Mutating a minibinder against D,D-heptose 1,7-bisphosphate phosphatase

The starting design is an 81-residue minibinder modelled against D,D-heptose 1,7-bisphosphate phosphatase from an unclassified Candidatus Omnitrophota bacterium. All structures here are predictions, and every change in binding is computed from them rather than measured.

Target sequence: MLNRKLLPLVVRTSPTGHFKKIVFLDRDGVINRFPGQSAYVTGLQDFHLIPGALRGIRRLADAGFEVNVISNQGCIARKLITPRALRGLTARMLTKVKKAGGRIQGVFYCPHQTSDQCFCKKPNTLLFKKALRGRKLDLSKVFFIGDSREDVEAAKRLGCRSLLVLSGRTRRRDLKKFEPKPDVVKKDLLEAARWIVQKRS

Starting design: DDDDNVIIEANGIRVELVGVDDDGDIIVFVSESNGDDDDNARDVDLYILSPSSLLLLLLFISSSSSSVSLDDVRRFIASIQ

Predicted starting complex, target first:
């Protein structure tokens, strides 16, 4: 059943510049702690930054990357958090990013649960394309840092490089039978950012 | 309570004051007013503005003789920063 009342939620920061280098980030398990299987971040009380995440985002910003967050937030469809509350949580995250010297250009949320059969939930690429705004970029130089199978699948569908971090849903023991294979595996966002910056610097 | 944020609307633009940072800068969401409940999904811009920049923004949206778009706001903010 399609939930026609739910549209993607988008929060953009003050847009400046024309970036040629892009990194996409998942939120849960990459920027903030993974809330657990079948659990959700439903408010500030559940939102805890992963150590080093803000430094990782700063490294990407310092290297000239546009950084966008693409996140499935089915908690909206489940009525566990309102759009207003999710925007407020997002404002707090973006403020902390800015104070640490980083920048996130846009945050793009899919509000649907799987039964909604929407077009925006990862591994669909609609939200990535919305962030790209019709720009013609060499996608082999674009990266997506995620913590789950659906993130790696989304990167492959988009045609960009996939980095899987072990700071969220996927643990090291899961890698043996993990499909599709990520291009790179790193401990967390900070180590992924260091690898990207060194690779492209 | 987070529900008590100040909201200012003028000429099709909604400005929601969501907080103040440690430097005294004001955190705002800016969106287009479309008459619907703000619980619906929509695009918003986040700005962190000095008090003087916020005043200039509020004067800009209030003094326009026609509707203001998000692109108008983006251009205005770029011009004062």
């Amino acid at each position: 059943m399609l939930n026609r009342k739910l549209l993607p939620l988008v929060v953009r920061t003050s847009p400046t510049g024309h970036f040629k280098k892009i990194v996409f980030l998942d939120r849960d398990g990459v920027i903030n702690r993974f809330p657990g299987q079948s659990a959700y971040v439903t408010g500030l009380q559940d939102f805890h930054l992963i150590p080093g995440a803000l430094r990782g985002i700063r490294r990407l910003a310092d290297a000239g990357f546009e950084v966008n967050v693409i996140s499935n937030q089915g908690c909206i469809a489940r009525k566990l958090i309102t759009p207003r509350a999710l925007r407020g949580l997002t404002a707090r995250m973006l403020t902390k990013v800015k104070k640490a010297g980083g920048r996130i250009q846009g945050v793009f949320y899919c509000p649907h649960q799987t039964s909604d059969q929407c077009f925006c939930k990862k591994p669909n690429t609609l939200l990535f394309k919305k962030a790209l705004r019709g720009r013609k970029l060499d996608l082999s130089k674009v990266f997506f840092i995620g913590d789950s199978r659906e993130d790696v699948e989304a990167a492959k569908r988009l045609g960009c490089r996939s980095l899987l971090v072990l700071s969220g849903r996927t643990r090291r023991r899961d890698l043996k039978k993990f499909e599709p294979k990520p291009d790179v595996v790193k401990k967390d966002l900070l180590e992924a950012a260091r690898w990207i910056v060194q690779k492209r610097s | 309570d987070d529900d008590d944020n100040v909201i200012i609307e003028a000429n099709g633009i909604r400005v929601e004051l969501v907080g103040v940072d440690d430097d005294g800068d004001i955190i705002v969401f800016v969106s287009e007013s479309n008459g619907d409940d703000d619980d619906n999904a929509r695009d918003v811009d986040l700005y962190i503005l000095s008090p003087s920049s916020l005043l200039l923004l509020l004067l800009f949206i209030s003094s326009s003789s026609s509707s203001v778009s998000l692109d108008d706001v983006r251009r205005f903010i770029a011009s004062i920063q």

The binder's fourth strand pairs with a target strand, through backbone hydrogen bonds from V44 to target V10 and R12 and from L46 to target R12. Its sheet rests on a target helix, with F29 against target R87 and A91, L46 against target A91, and I48 against target T95 and K98. Around this patch, E16, D22 and D43 form salt bridges with target R84, K99 and R12, respectively.

Each variant is made from the best design so far, the template, and compared with it. Residues belong to the binder unless marked as the target's.

N40I changes a loop asparagine that grazes target K5, P83 and R87. The variant scores level with the template and is set aside. The isoleucine only brushes target R87. R42 gains a backbone hydrogen bond to target V10 while D3 and D38 lose theirs to target R84 and R87, perhaps an even trade.

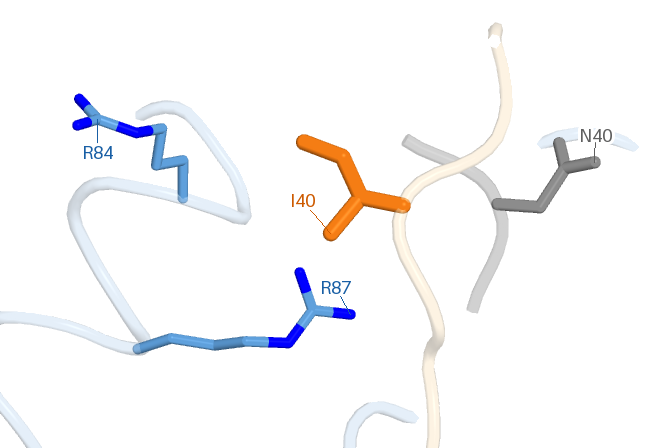
N40I near target R84 and R87, with the old side chain gray, the new one orange and target residues blue. Only one of the repeated predictions is pictured each time, with dashes for its possible hydrogen bonds; a bond that most other predictions lack is treated as absent in the text.

F29P replaces the third-strand phenylalanine that lies against target R87 and A91. Predicted affinity is far lower, and the binder can no longer be placed reliably. Proline removes both the aromatic ring and a backbone NH, so it probably harms the packing and the strand together.

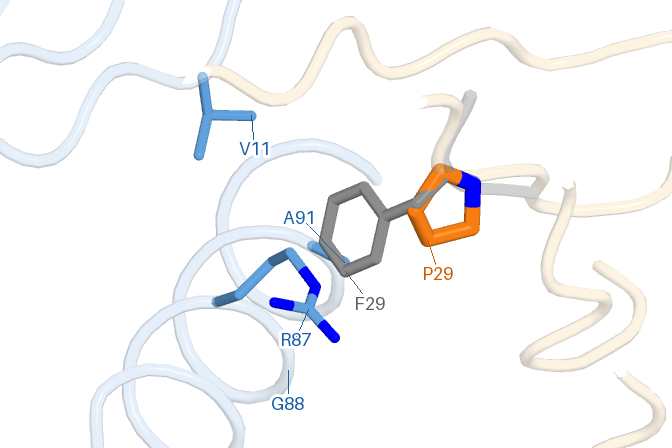
F29P beside target V11, R87, G88 and A91.

N5D and F29V alter a loop residue just within reach of target R84 and the same ring over target R87 and A91. This variant scores far below the template. D5 makes a salt bridge with target R84, but V29 has no lasting contact. Valine suits a strand, yet it is probably too short to reach the helix.

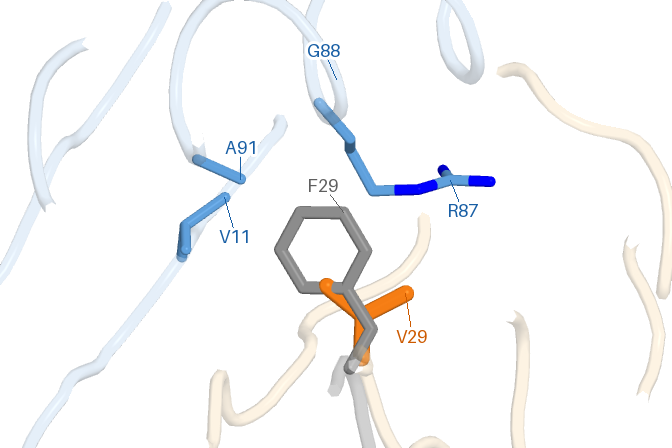
F29V with target V11, R87, G88 and A91.

D2Q changes a residue near the N-terminus that has a backbone hydrogen bond to target R84. Predicted affinity is about the same. D3 loses its bond to that arginine and Q2 makes no stable contact, which suggests that this end of the chain contributes little.

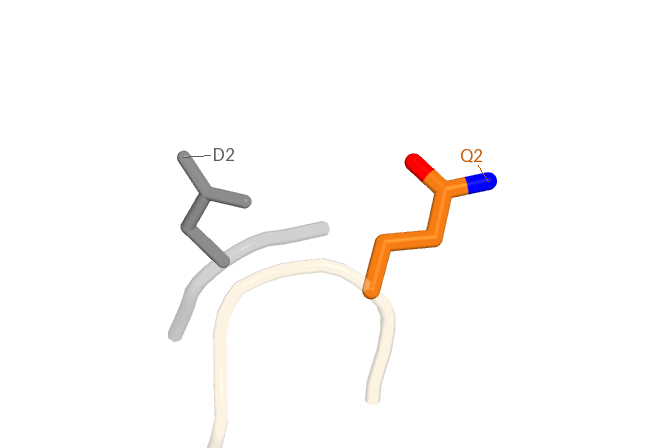
D2Q, with no target residue close enough to draw.

N5D on its own replaces the asparagine that grazes target R84. It scores on a par with the template. The salt bridge with target R84 forms again, and D3 loses its hydrogen bond there. Since N5D alone is neutral, the large predicted loss in the earlier pair points to F29V.

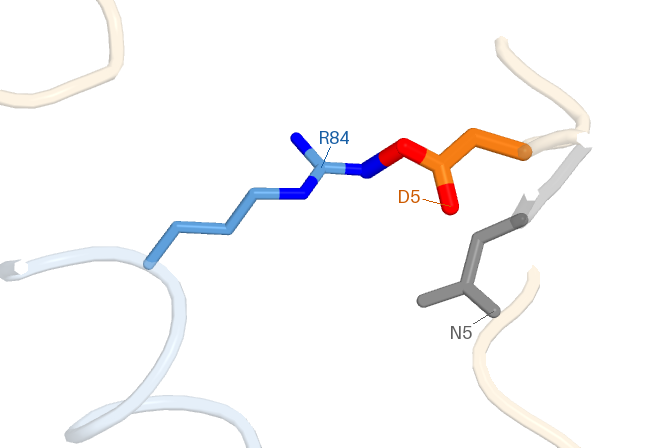
N5D next to target R84.

Q81M changes the C-terminal residue, which has no regular contact with the target. Predicted binding is essentially unchanged. Methionine finds no partner either, so its hydrophobic side chain presumably has nothing to bury against.

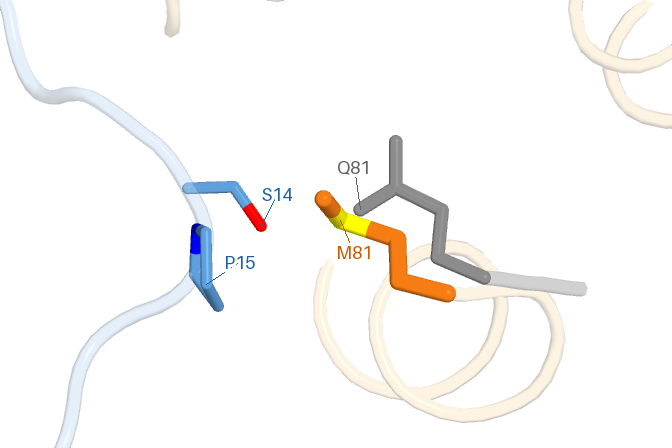
Q81M with target S14 and P15.

D38G and D39E alter the loop before the fourth strand, where D38 has a backbone hydrogen bond to target R87 and D39 skims target P83 and R84. The pair scores about even with the template, which is still the starting design. G38 loses the bond and E39 only brushes target P83, so that bond appears dispensable.

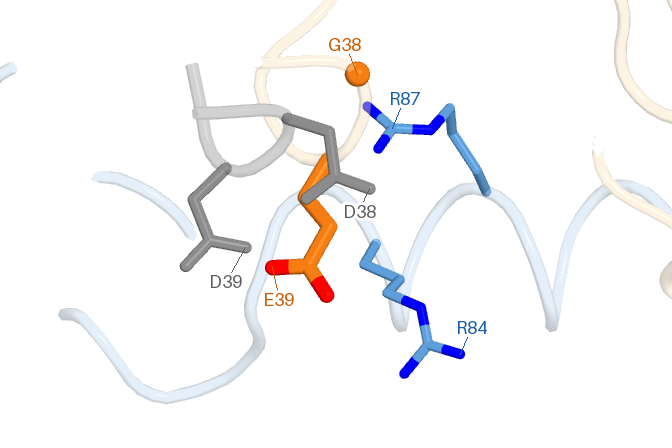
D38G and D39E near target R84 and R87.

N40D comes with D43E. N40 lightly touches target K5, P83 and R87, while D43, on the fourth strand, rests on target V10 and forms a salt bridge with target R12. The variant is predicted to bind better and becomes the template. E43 keeps both contacts and adds a salt bridge to target K130, whereas D40 has no stable contact in this model. Backbone hydrogen bonds also appear from A41 to target R87 and from R42 to target V10. Glutamate's extra methylene plausibly lets it reach both basic residues, though neither mutation is tested alone.

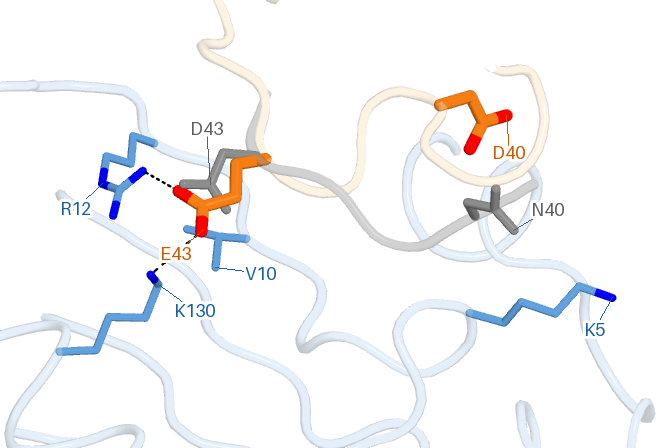
D43E and N40D with target K5, V10, R12 and K130.

I48W replaces a fourth-strand isoleucine that, in this template, lies against target K98. Predicted affinity is higher, and the mutation is carried forward with N40D and D43E. The tryptophan contacts target T13, L94, T95 and K98 and hydrogen bonds to target T95, while L46 now reaches target L94. The broad indole probably fills space between the target's helix and the end of its strand that isoleucine leaves open.

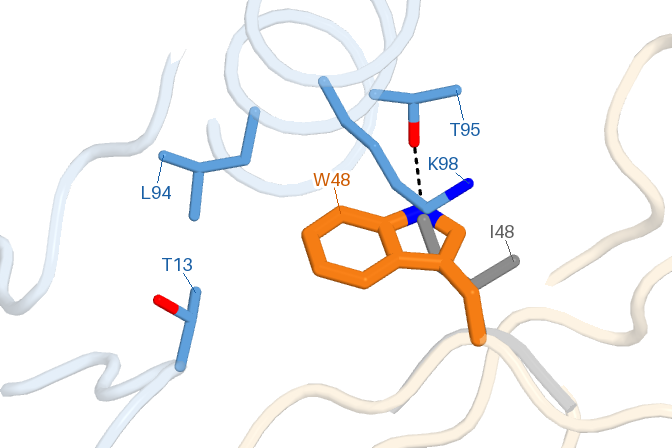
I48W among target T13, L94, T95 and K98.

D21M changes a second-strand residue that grazes target T95 and K98, and R74N a second-helix residue that rests on target P15, close to the like charge of target R12. Together they score level with the template and are not kept. M21 lies against target T95 and K99, and N74 retains the proline contact without the charge. Both look favorable, so the contacts do not explain the flat result.

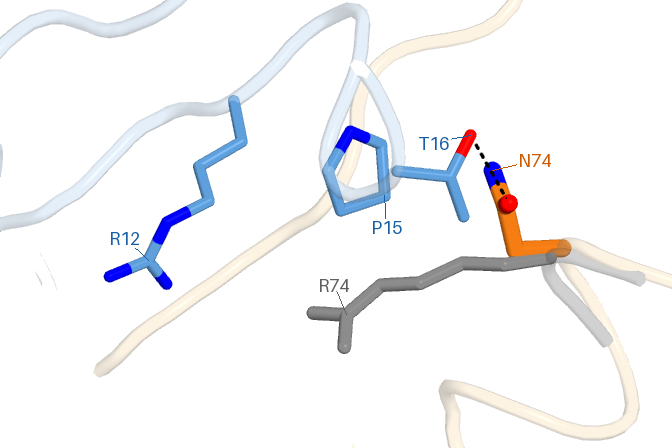
R74N near target R12, P15 and T16.

S52R changes a first-helix serine that sits away from the interface. Predicted affinity hardly moves. The arginine also makes no lasting contact, and is probably too distant for its charge to matter.

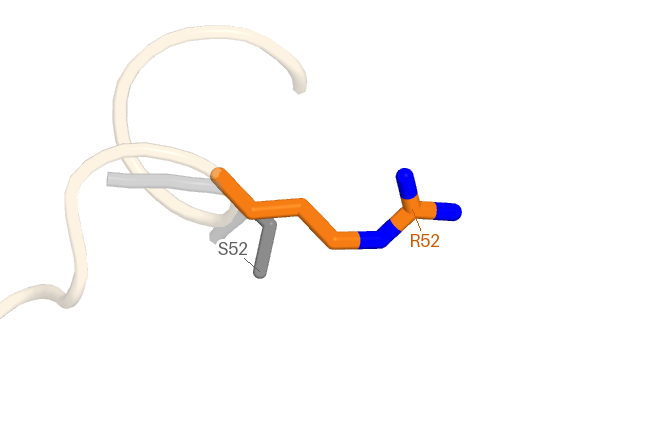
S52R, with no target residue within drawing range.

L46P and W48I both alter the fourth strand. L46 shares backbone hydrogen bonding with target R12 and touches target T13, A91 and L94, while W48 covers target T13, L94, T95 and K98. The variant is predicted to bind far worse. The binder shifts to a different pose, with P46 against target L94 and T95 and hydrogen bonded through its backbone to target K98, and I48 touching only target T95. Proline cannot donate a backbone hydrogen bond, so broken strand pairing likely compounds the loss of the indole.

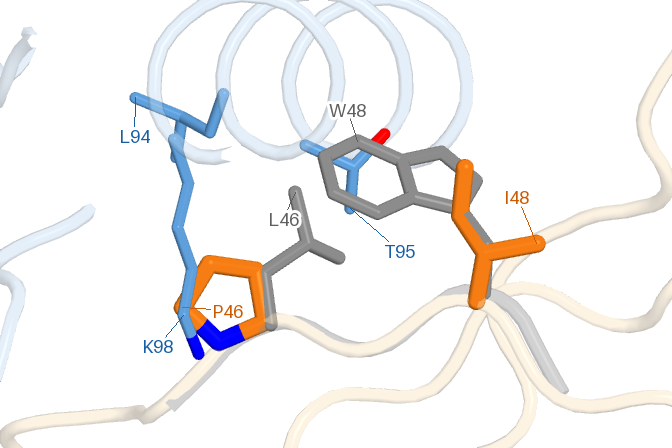
L46P and W48I with target L94, T95 and K98.

L46I changes the same leucine, paired with target R12 and seated on target T13, A91 and L94. It scores about the same as the template, and leucine stays. Isoleucine preserves all these contacts and also touches target V11. Either aliphatic side chain seems to serve while the backbone pairing holds.

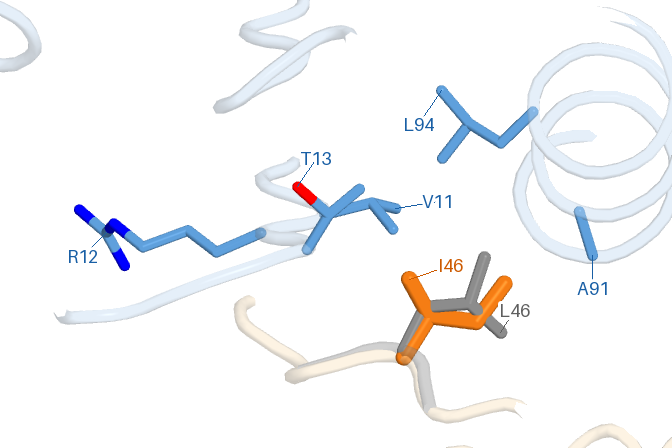
L46I beside target V11, R12, T13, A91 and L94.

N34D changes a loop residue with no stable contact, and W48N replaces the indole lying across target T13, L94, T95 and K98. The pair scores below the template. D34 remains off the interface, N48 only grazes target K98, and L46 loses its contact with target L94. Position 48 is the likelier cause, since asparagine can hydrogen bond but offers little surface for packing.

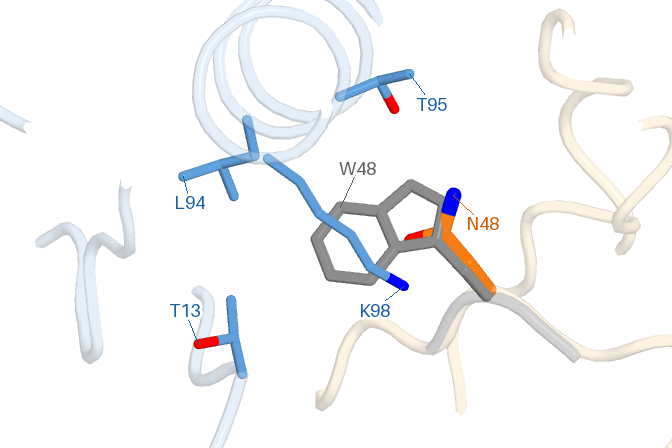
W48N among target T13, L94, T95 and K98.

R42P changes a loop residue that leans on target L7 and has a backbone hydrogen bond with target V10. Predicted affinity is about unchanged, and proline keeps both contacts. The bond presumably uses this residue's carbonyl, which proline retains, and a loop can accept the ring more readily than a strand.

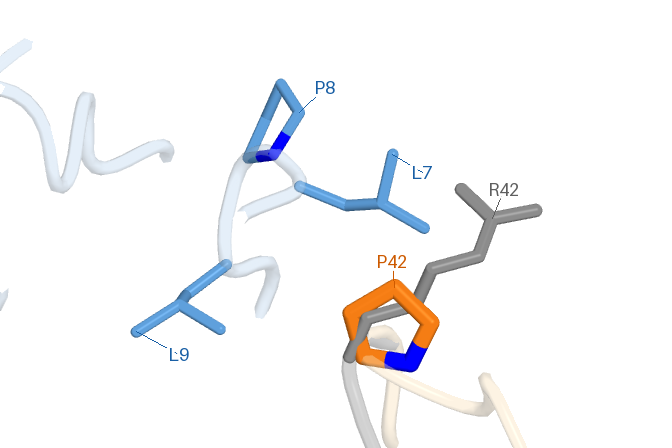
R42P alongside target L7, P8 and L9.

A41M replaces a loop alanine that makes a backbone hydrogen bond to target R87. The variant scores even with the template. Methionine loses the bond and settles on nothing else, which suggests that this bond mattered little in the earlier predicted gain.

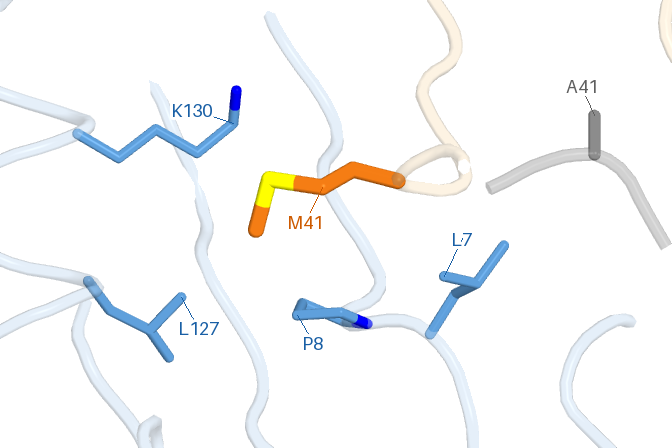
A41M with target L7, P8, L127 and K130.

I26V and D45E alter a third-strand residue with no regular target contact and a fourth-strand residue that skims target R12. Predicted binding stays much the same. V26 remains out of contact and E45 still only brushes target R12. Lengthening an acid seems to add little when it finds no new partner.

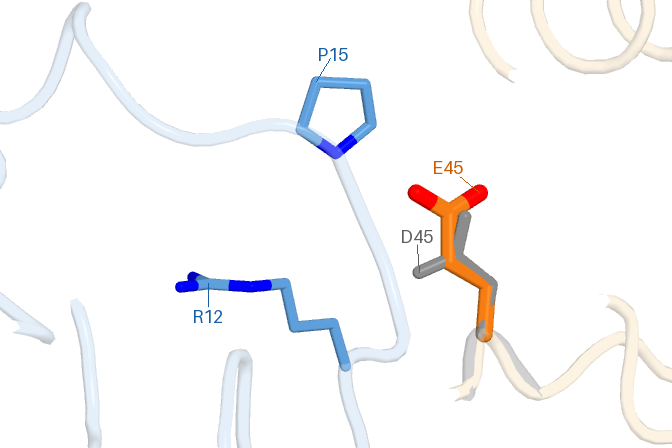
D45E near target R12 and P15.

D36S and D40L remove loop acids, of which D36 has no stable contact and D40, in the current template, rests on target P83. The variant scores level with the template and is not kept. S36 stays off the interface, and L40 lightly touches target K5, L6, P83 and R87. Aspartate thus seems unnecessary at position 40, indirect support for D43E as the source of the gain they made together.

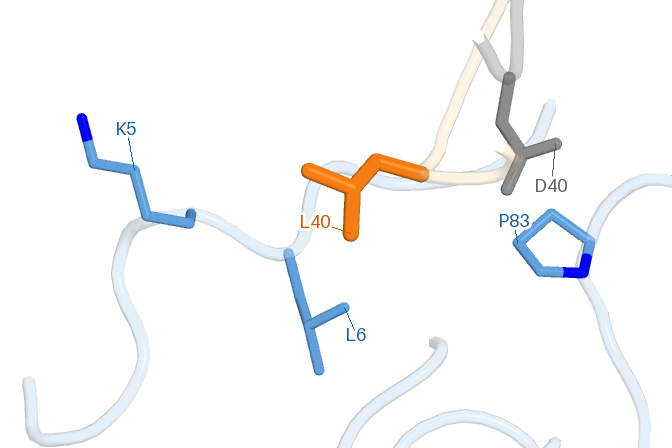
D40L near target K5, L6 and P83.

The best design carries N40D, D43E and I48W. It is predicted to bind far better than the starting design, and its interface is modelled with confidence.

Final design: DDDDNVIIEANGIRVELVGVDDDGDIIVFVSESNGDDDDDAREVDLYWLSPSSLLLLLLFISSSSSSVSLDDVRRFIASIQ

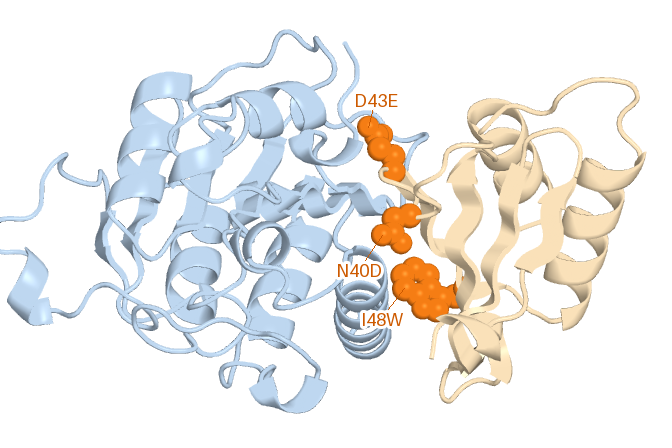
The final complex, with the target pale blue, the binder pale orange and the side chains from N40D, D43E and I48W as orange spheres.

The predictions favor a binder that pairs its backbone with target V10 and R12, through positions 42, 44 and 46, and covers the neighboring helix with large hydrophobic side chains. That means phenylalanine at 29 over target R87 and A91, leucine or isoleucine at 46, and tryptophan at 48 among target T13, L94, T95 and K98. Acids complement the basic rim, and the best supported is glutamate at 43, long enough to reach both target R12 and K130.

They disfavor smaller side chains at 29 and 48, and proline at strand position 29 and probably 46, although the loop accepts it at 42. Mutations at the chain ends and in the loops generally leave predicted affinity where it is, even when they add or remove a peripheral polar contact.